Mutating a minibinder against a VapC family toxin

The target was a type II toxin-antitoxin system VapC family toxin from Pseudonocardiaceae.

Target sequence: MIYLDSCAAIKLLVAEPESAALVDWLSGRESEVVMSSGLLRVELHRALHRIGAAADVVKQADQLLDGLHLRPIDAVLRDAARLDGQHLRSLDAIHLATALSSASAPTFVTYDTKLARHAHQAGLRVAAPGAPTAALPSEG

Starting binder sequence: MEEELMKRALRAQAELYRAYQRFSAAGGDSREGERLRRERSRKLIEFLRLLLELRQRRREERR

All structures here were predicted, and every outcome was computed from their interfaces rather than measured.

Round 1. The mutations L16→I/L44→I/F47→A came out far behind the starting design in the prediction. On binder helix 2, L44 had rested against target L64, G67 and L68, and F47 against target Q63, while L16 on helix 1 only grazed the target. The mutant could not be placed reliably. Reshaping one hydrophobic contact while trimming another may have spoiled the fit.

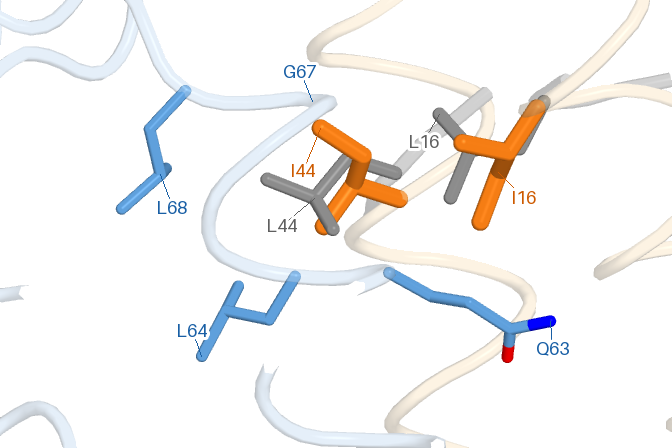
L44→I and L16→I near target Q63, L64, G67 and L68, with old side chains gray, new ones orange and target residues blue. Each close-up shows one of several predicted models, with close polar atoms joined by dashes; the discussion ignores those that don't recur across predictions.

Round 2. L16→N/F47→L/L51→P was predicted to be severely damaging. Binder F47 and L51 had met target Q63 and Q60, respectively, but no dependable complex emerged after the change. Proline lacks the backbone hydrogen that a helix needs, so distortion of helix 2 was one plausible cause.

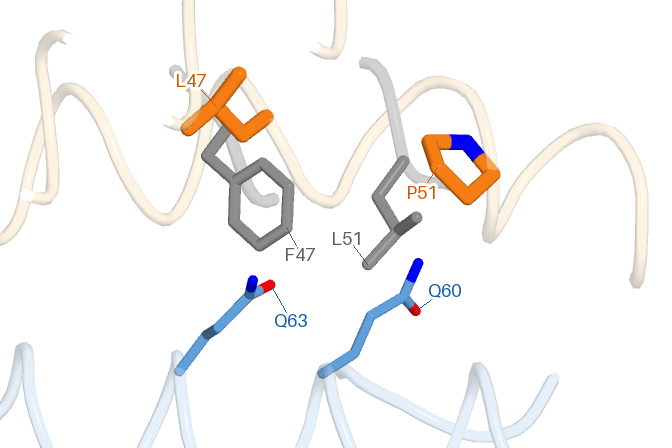
L51→P and F47→L beside target Q60 and Q63.

Round 3. Q13→F/R55→L fell far behind in the prediction. On helix 1, F13 touched target Q63 as glutamine had. On helix 2, R55 had hydrogen-bonded to target Q60 and the backbone of target L12 and L13, whereas leucine merely lay against target L13 and V14. The lost bonds may have outweighed a new salt bridge from binder R58 to target D56.

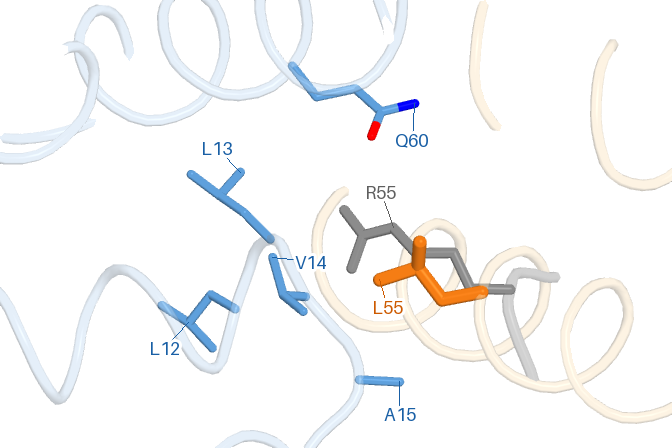
R55→L with target L12, L13, V14, A15 and Q60.

Round 4. With L16→V/L44→Y/R55→E, the predicted damage was large, and the binder's position became uncertain. Glutamate could not donate the hydrogen bonds that R55 had made to the target backbone, and tyrosine may have been too bulky or polar for the site beside target L64 and L68.

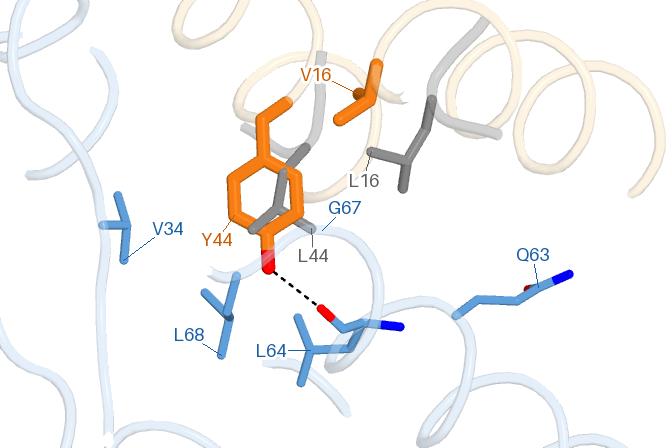
L44→Y and L16→V near target V34, Q63, L64, G67 and L68.

Round 5. R40→H/L44→W/R55→V finished far behind in the prediction, leaving no trustworthy contacts to inspect. R40, on helix 2, had hydrogen-bonded to the backbone of target D66. Two arginines that reached the target's main chain were thus shortened together, while tryptophan possibly crowded the interface between them.

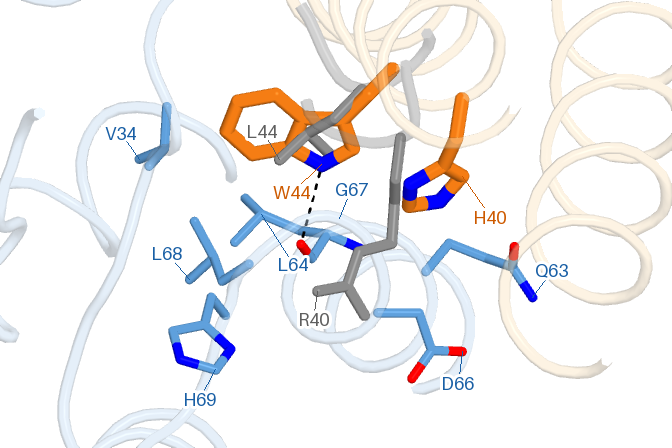
L44→W and R40→H among target V34, L64, D66, G67 and L68.

Round 6. L48→F/L52→K, both on helix 2, was predicted to be damaging. F48 kept leucine's contacts with target L12 and L64 and added L13. K52 stayed against target A20 and V23 and formed a salt bridge with target D24. These added contacts did not explain the setback.

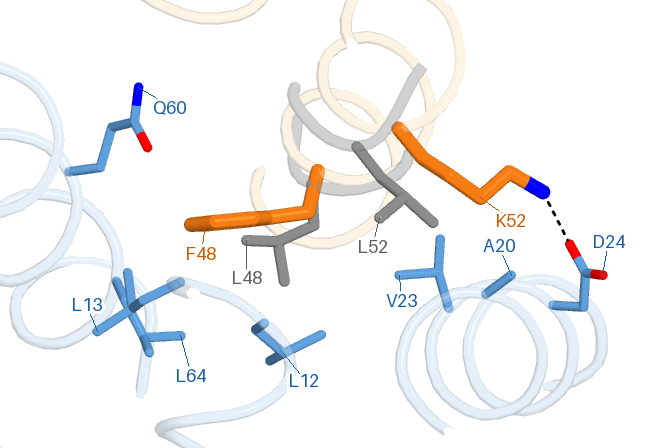
L48→F and L52→K with target L12, L13, A20, V23, D24 and L64.

Round 7. Y20→K/L48→V/L52→E came out ahead in the prediction and became the current lead. On helix 1, K20 preserved tyrosine's contact with target D66 and added a salt bridge to it. The smaller V48 retained target L12 but lost L64, E52 met target S19 as well as A20 and V23, and binder I45 gained target V34. Pairing lysine with aspartate was a plausible benefit, although no mutation was tested alone.

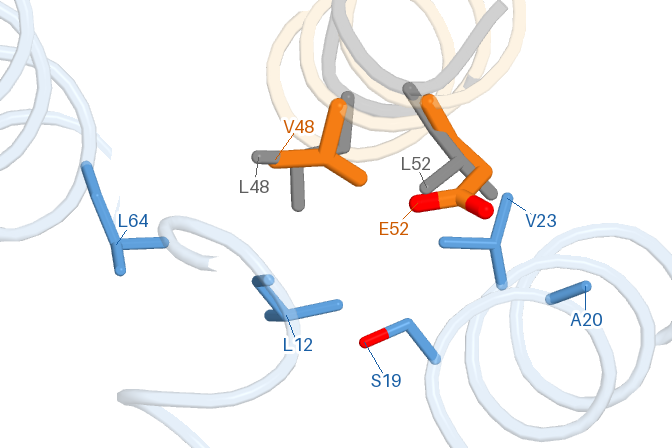
L52→E and L48→V beside target L12, S19, A20, V23 and L64.

Round 8. R40→L/R55→M trailed the current lead in the prediction. L40 scarcely reached target G67, where arginine had rested. M55 spread along target L12 to A15, but without arginine's backbone hydrogen bonds. The binder also shifted, and its K20 lost the salt bridge to target D66. Hydrophobic contact appeared to be a poor substitute for these polar links.

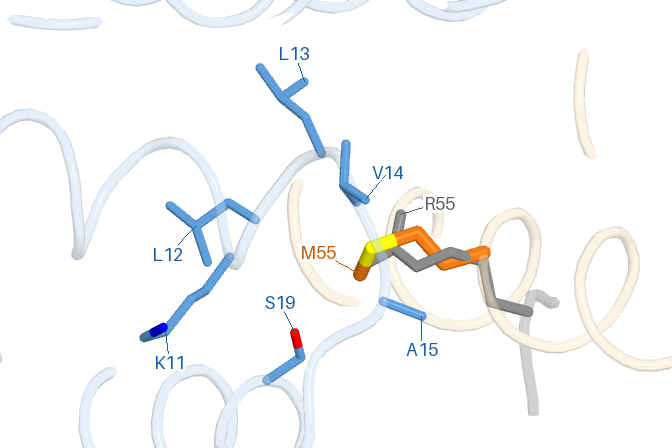
R55→M alongside target K11 to A15 and S19.

Round 9. L10→D/R38→A was predicted to be advantageous, and both mutations joined the current lead. Position 10, on helix 1, had no consistent target contact before or after. On helix 2, R38 had brushed target S31 and V33, and alanine brushed only V33. The contacts offered no clear reason for the gain.

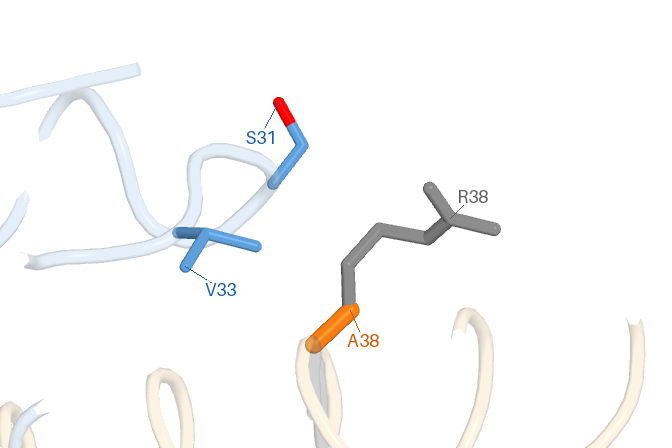
R38→A near target S31 and V33.

Round 10. F23→W/S41→G/E60→R came out behind in the prediction. S41, on helix 2, had touched target V33 and hydrogen-bonded to the backbone of V34 in a target strand. Glycine did neither, and may also have loosened the helix. W23 on helix 1 picked up target V33, while position 60 on helix 2 stayed out of steady contact. The binder moved, losing its K20 salt bridge.

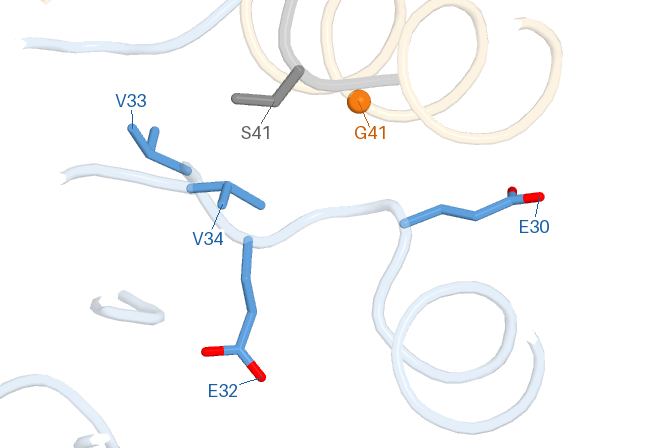
S41→G with target E30, E32, V33 and V34.

Round 11. For L16→A/R42→Q, the prediction was heavy damage. A16 lost leucine's faint contact with target Q63 and G67, while Q42 on helix 2 still lay against target E30. These local changes seemed small for such an outcome. Removing a positive charge near that glutamate may have mattered, as may the separation of binder K20 from target D66.

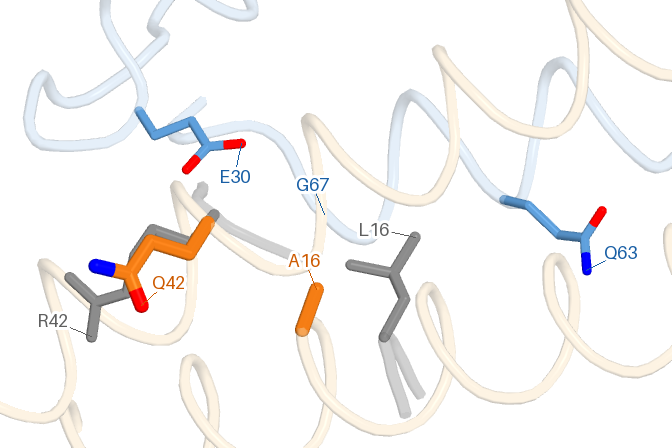
R42→Q and L16→A near target E30, Q63 and G67.

Round 12. Q13→F/F23→W/L44→F landed behind the current lead in the prediction. Each ring found an extra partner: F13 added target D66, W23 reached target H69, and F44 added target V34. However, the binder lost its K20 salt bridge, the R37 contact with target H69 and the R40 packing against target G67. The bulkier residues may have displaced more useful interactions.

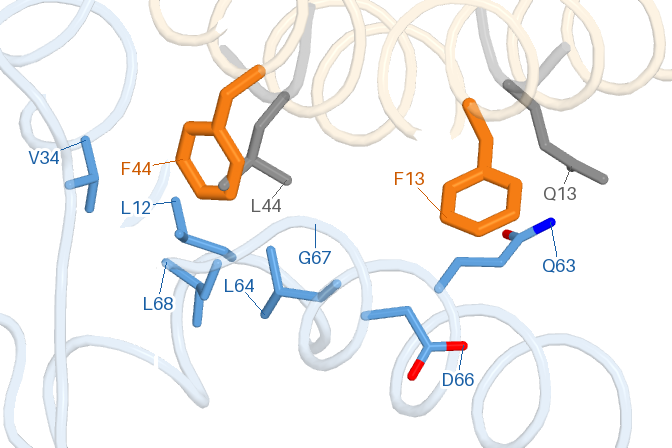
L44→F and Q13→F among target V34, Q63, L64, D66, G67 and L68.

Round 13. L16→M/K20→A/S41→A was predicted to be highly damaging. M16 settled against target G67, but binder A20 could not reach target D66. A41 touched target S31 in place of V33 and had no hydroxyl to bond with the backbone of target V34. Removing two polar attachments probably cost more than methionine supplied.

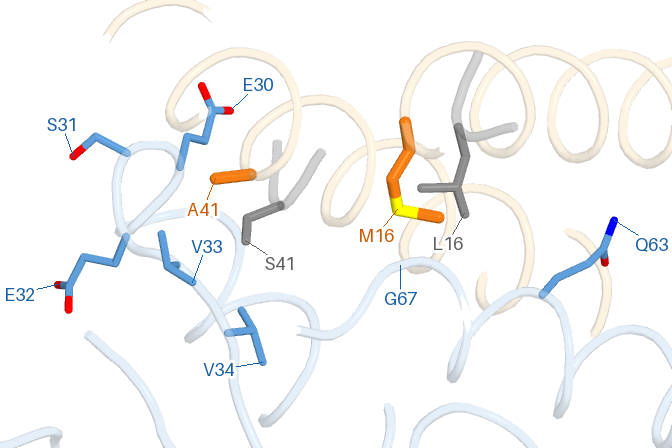
S41→A and L16→M with target S31, V33, V34, Q63 and G67.

Round 14. Q13→F/R37→G dropped behind in the prediction. R37, on helix 2, had lain across target V33 and H69, and glycine gave up both. F13 touched target Q63 and D66, and the binder's K20 salt bridge disappeared, as in round 12. Either mutation could have contributed.

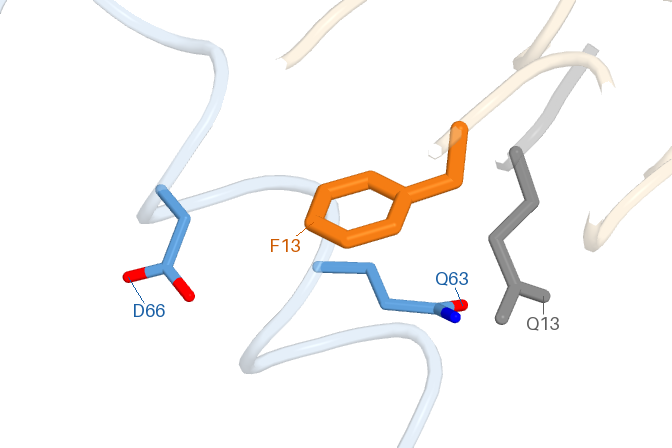
Q13→F beside target Q63 and D66.

Round 15. Q13→L/L16→E/L44→A ended far behind in the prediction, with no convincing bound arrangement. Alanine was probably too short to cover target L64, G67 and L68 as L44 had. Glutamate at binder position 16 also introduced a negative charge near the target helix carrying D66, another possible penalty.

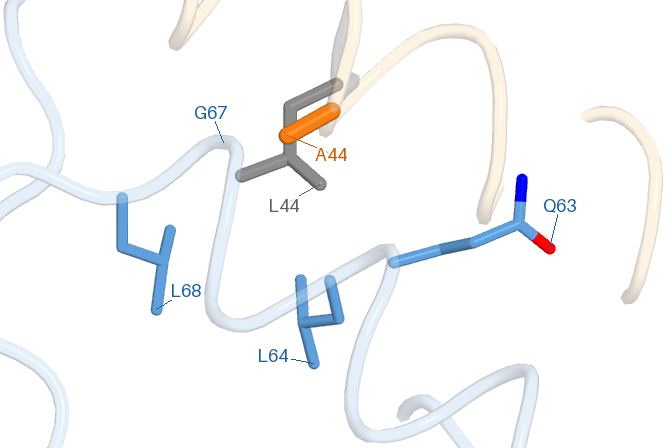
L44→A facing target Q63, L64, G67 and L68.

Round 16. R40→Q/R42→A proved strongly damaging in the prediction. Q40 kept the hydrogen bond that R40 made to the backbone of target G67 in the current lead, but lost the accompanying packing. A42 hardly reached target E30, and the binder's K20 salt bridge broke. The arginines' length and charge may therefore have counted alongside hydrogen bonding.

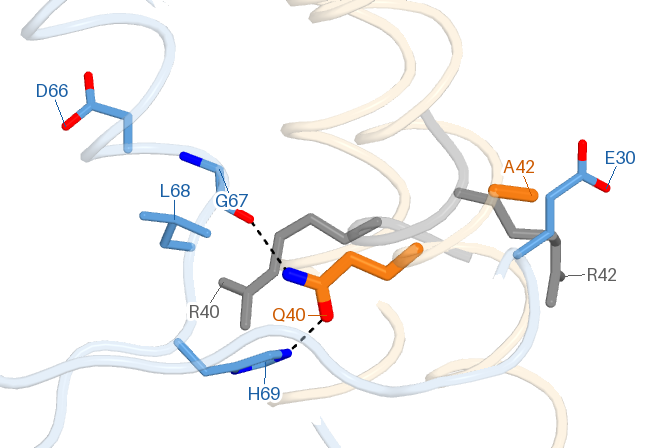
R40→Q and R42→A with target E30 and D66 to H69.

Round 17. S41→I/R49→Y put the design far behind in the prediction. R49, on helix 2, had rested on target V23, but the mutant's placement was too uncertain to assign new contacts. Isoleucine could not reproduce serine's side-chain hydrogen bonding, and its branched shape may have fitted poorly against target V33 and V34.

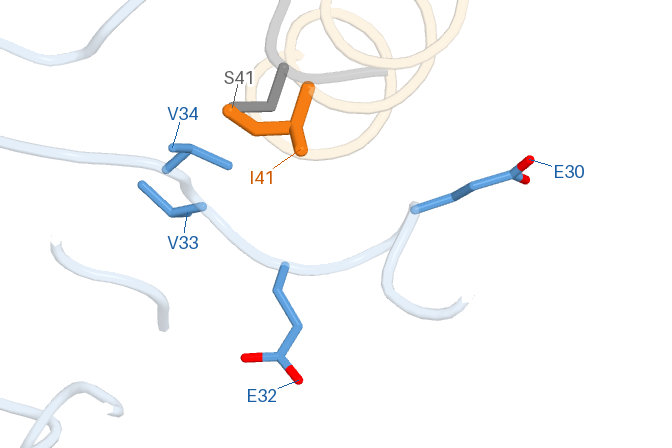
S41→I near target E30, E32, V33 and V34.

Round 18. R37→G/L44→F/R55→M was predicted to be damaging. G37 lost target V33 and H69, and F44 exchanged target G67 for V34. M55 touched target K11 through A15 without arginine's hydrogen bonds, and binder K20 left target D66. As in round 8, broader methionine contact did not appear to compensate for the losses.

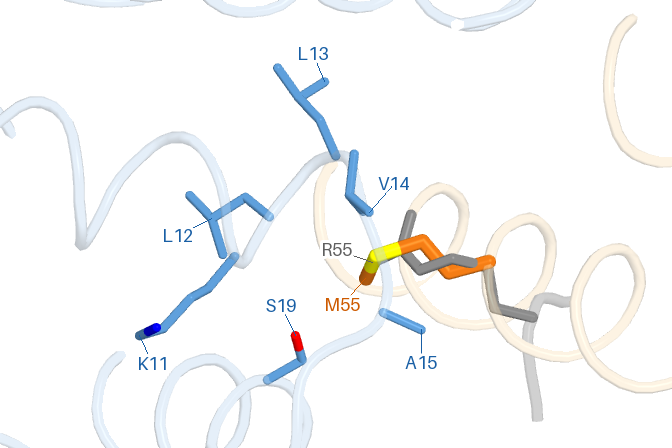
R55→M beside target K11 to A15 and S19.

Round 19. R42→K/L44→F/R49→L came out far behind in the prediction. K42 kept the positive charge but only skimmed target E30, F44 again traded target G67 for V34, and L49 maintained contact with target V23. Elsewhere, binder K20 lost target D66, and binder E2 approached the like-charged target D56. Several such changes may have added up.

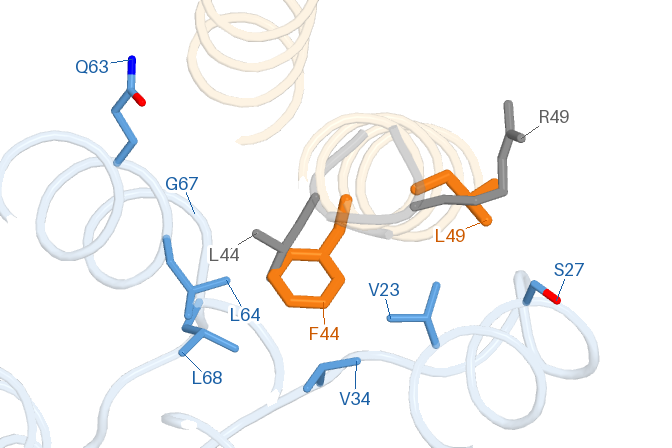
L44→F and R49→L with target V23, V34, L64, G67 and L68.

The best design overall was that of round 9, which carried L10→D/Y20→K/R38→A/L48→V/L52→E. It came out ahead of the starting design in the prediction, with a confidently modelled interface.

Final binder sequence: MEEELMKRADRAQAELYRAKQRFSAAGGDSREGERLRAERSRKLIEFVRLLEELRQRRREERR

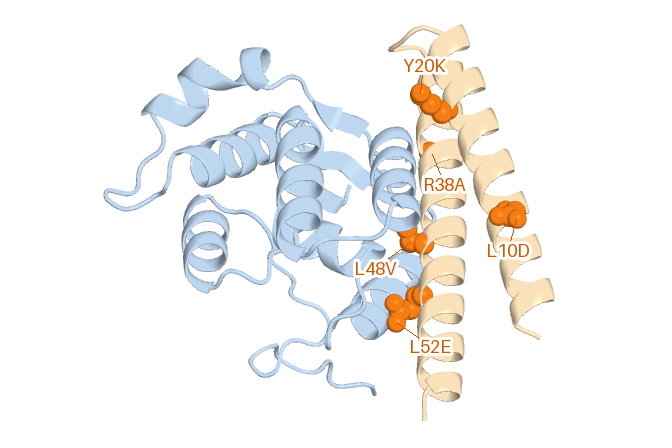
The final complex, with the target pale blue, the binder pale orange and side chains that differ from the start as orange spheres.

For this target, the predictions favored a helix 2 with a hydrophobic center and polar attachments on either side. In the center, binder L44 covered target L64, G67 and L68, I45 met target L26 and V34, and V48 met target L12. Binder F47 and L51 lay against target Q63 and Q60. Moderately sized aliphatic side chains at 44 and 48 appeared preferable to aromatic rings.

Around that center, the predictions favored hydrogen-bond donors aimed at the target backbone: arginine at 40 for target G67, a small serine at 41 for target V34, and arginine at 55 for target L12 and L13. They also favored arginines at 37 and 42, beside target H69 and E30, and accommodated glutamate at 52. On helix 1, the preferred residues were glutamine at 13 against target Q63 and lysine at 20 opposite target D66. That salt bridge was missing from every reliably placed variant that fell behind after round 7.

The predictions argued against proline or glycine within helix 2, hydrophobic replacements for the backbone-binding residues, and changes to binder L16, which always accompanied large setbacks despite its light contact. Because mutations always came in groups, these preferences remained inferences. Overall, preserving the polar attachments and close aliphatic fit was favored over adding bulk to touch more of the target.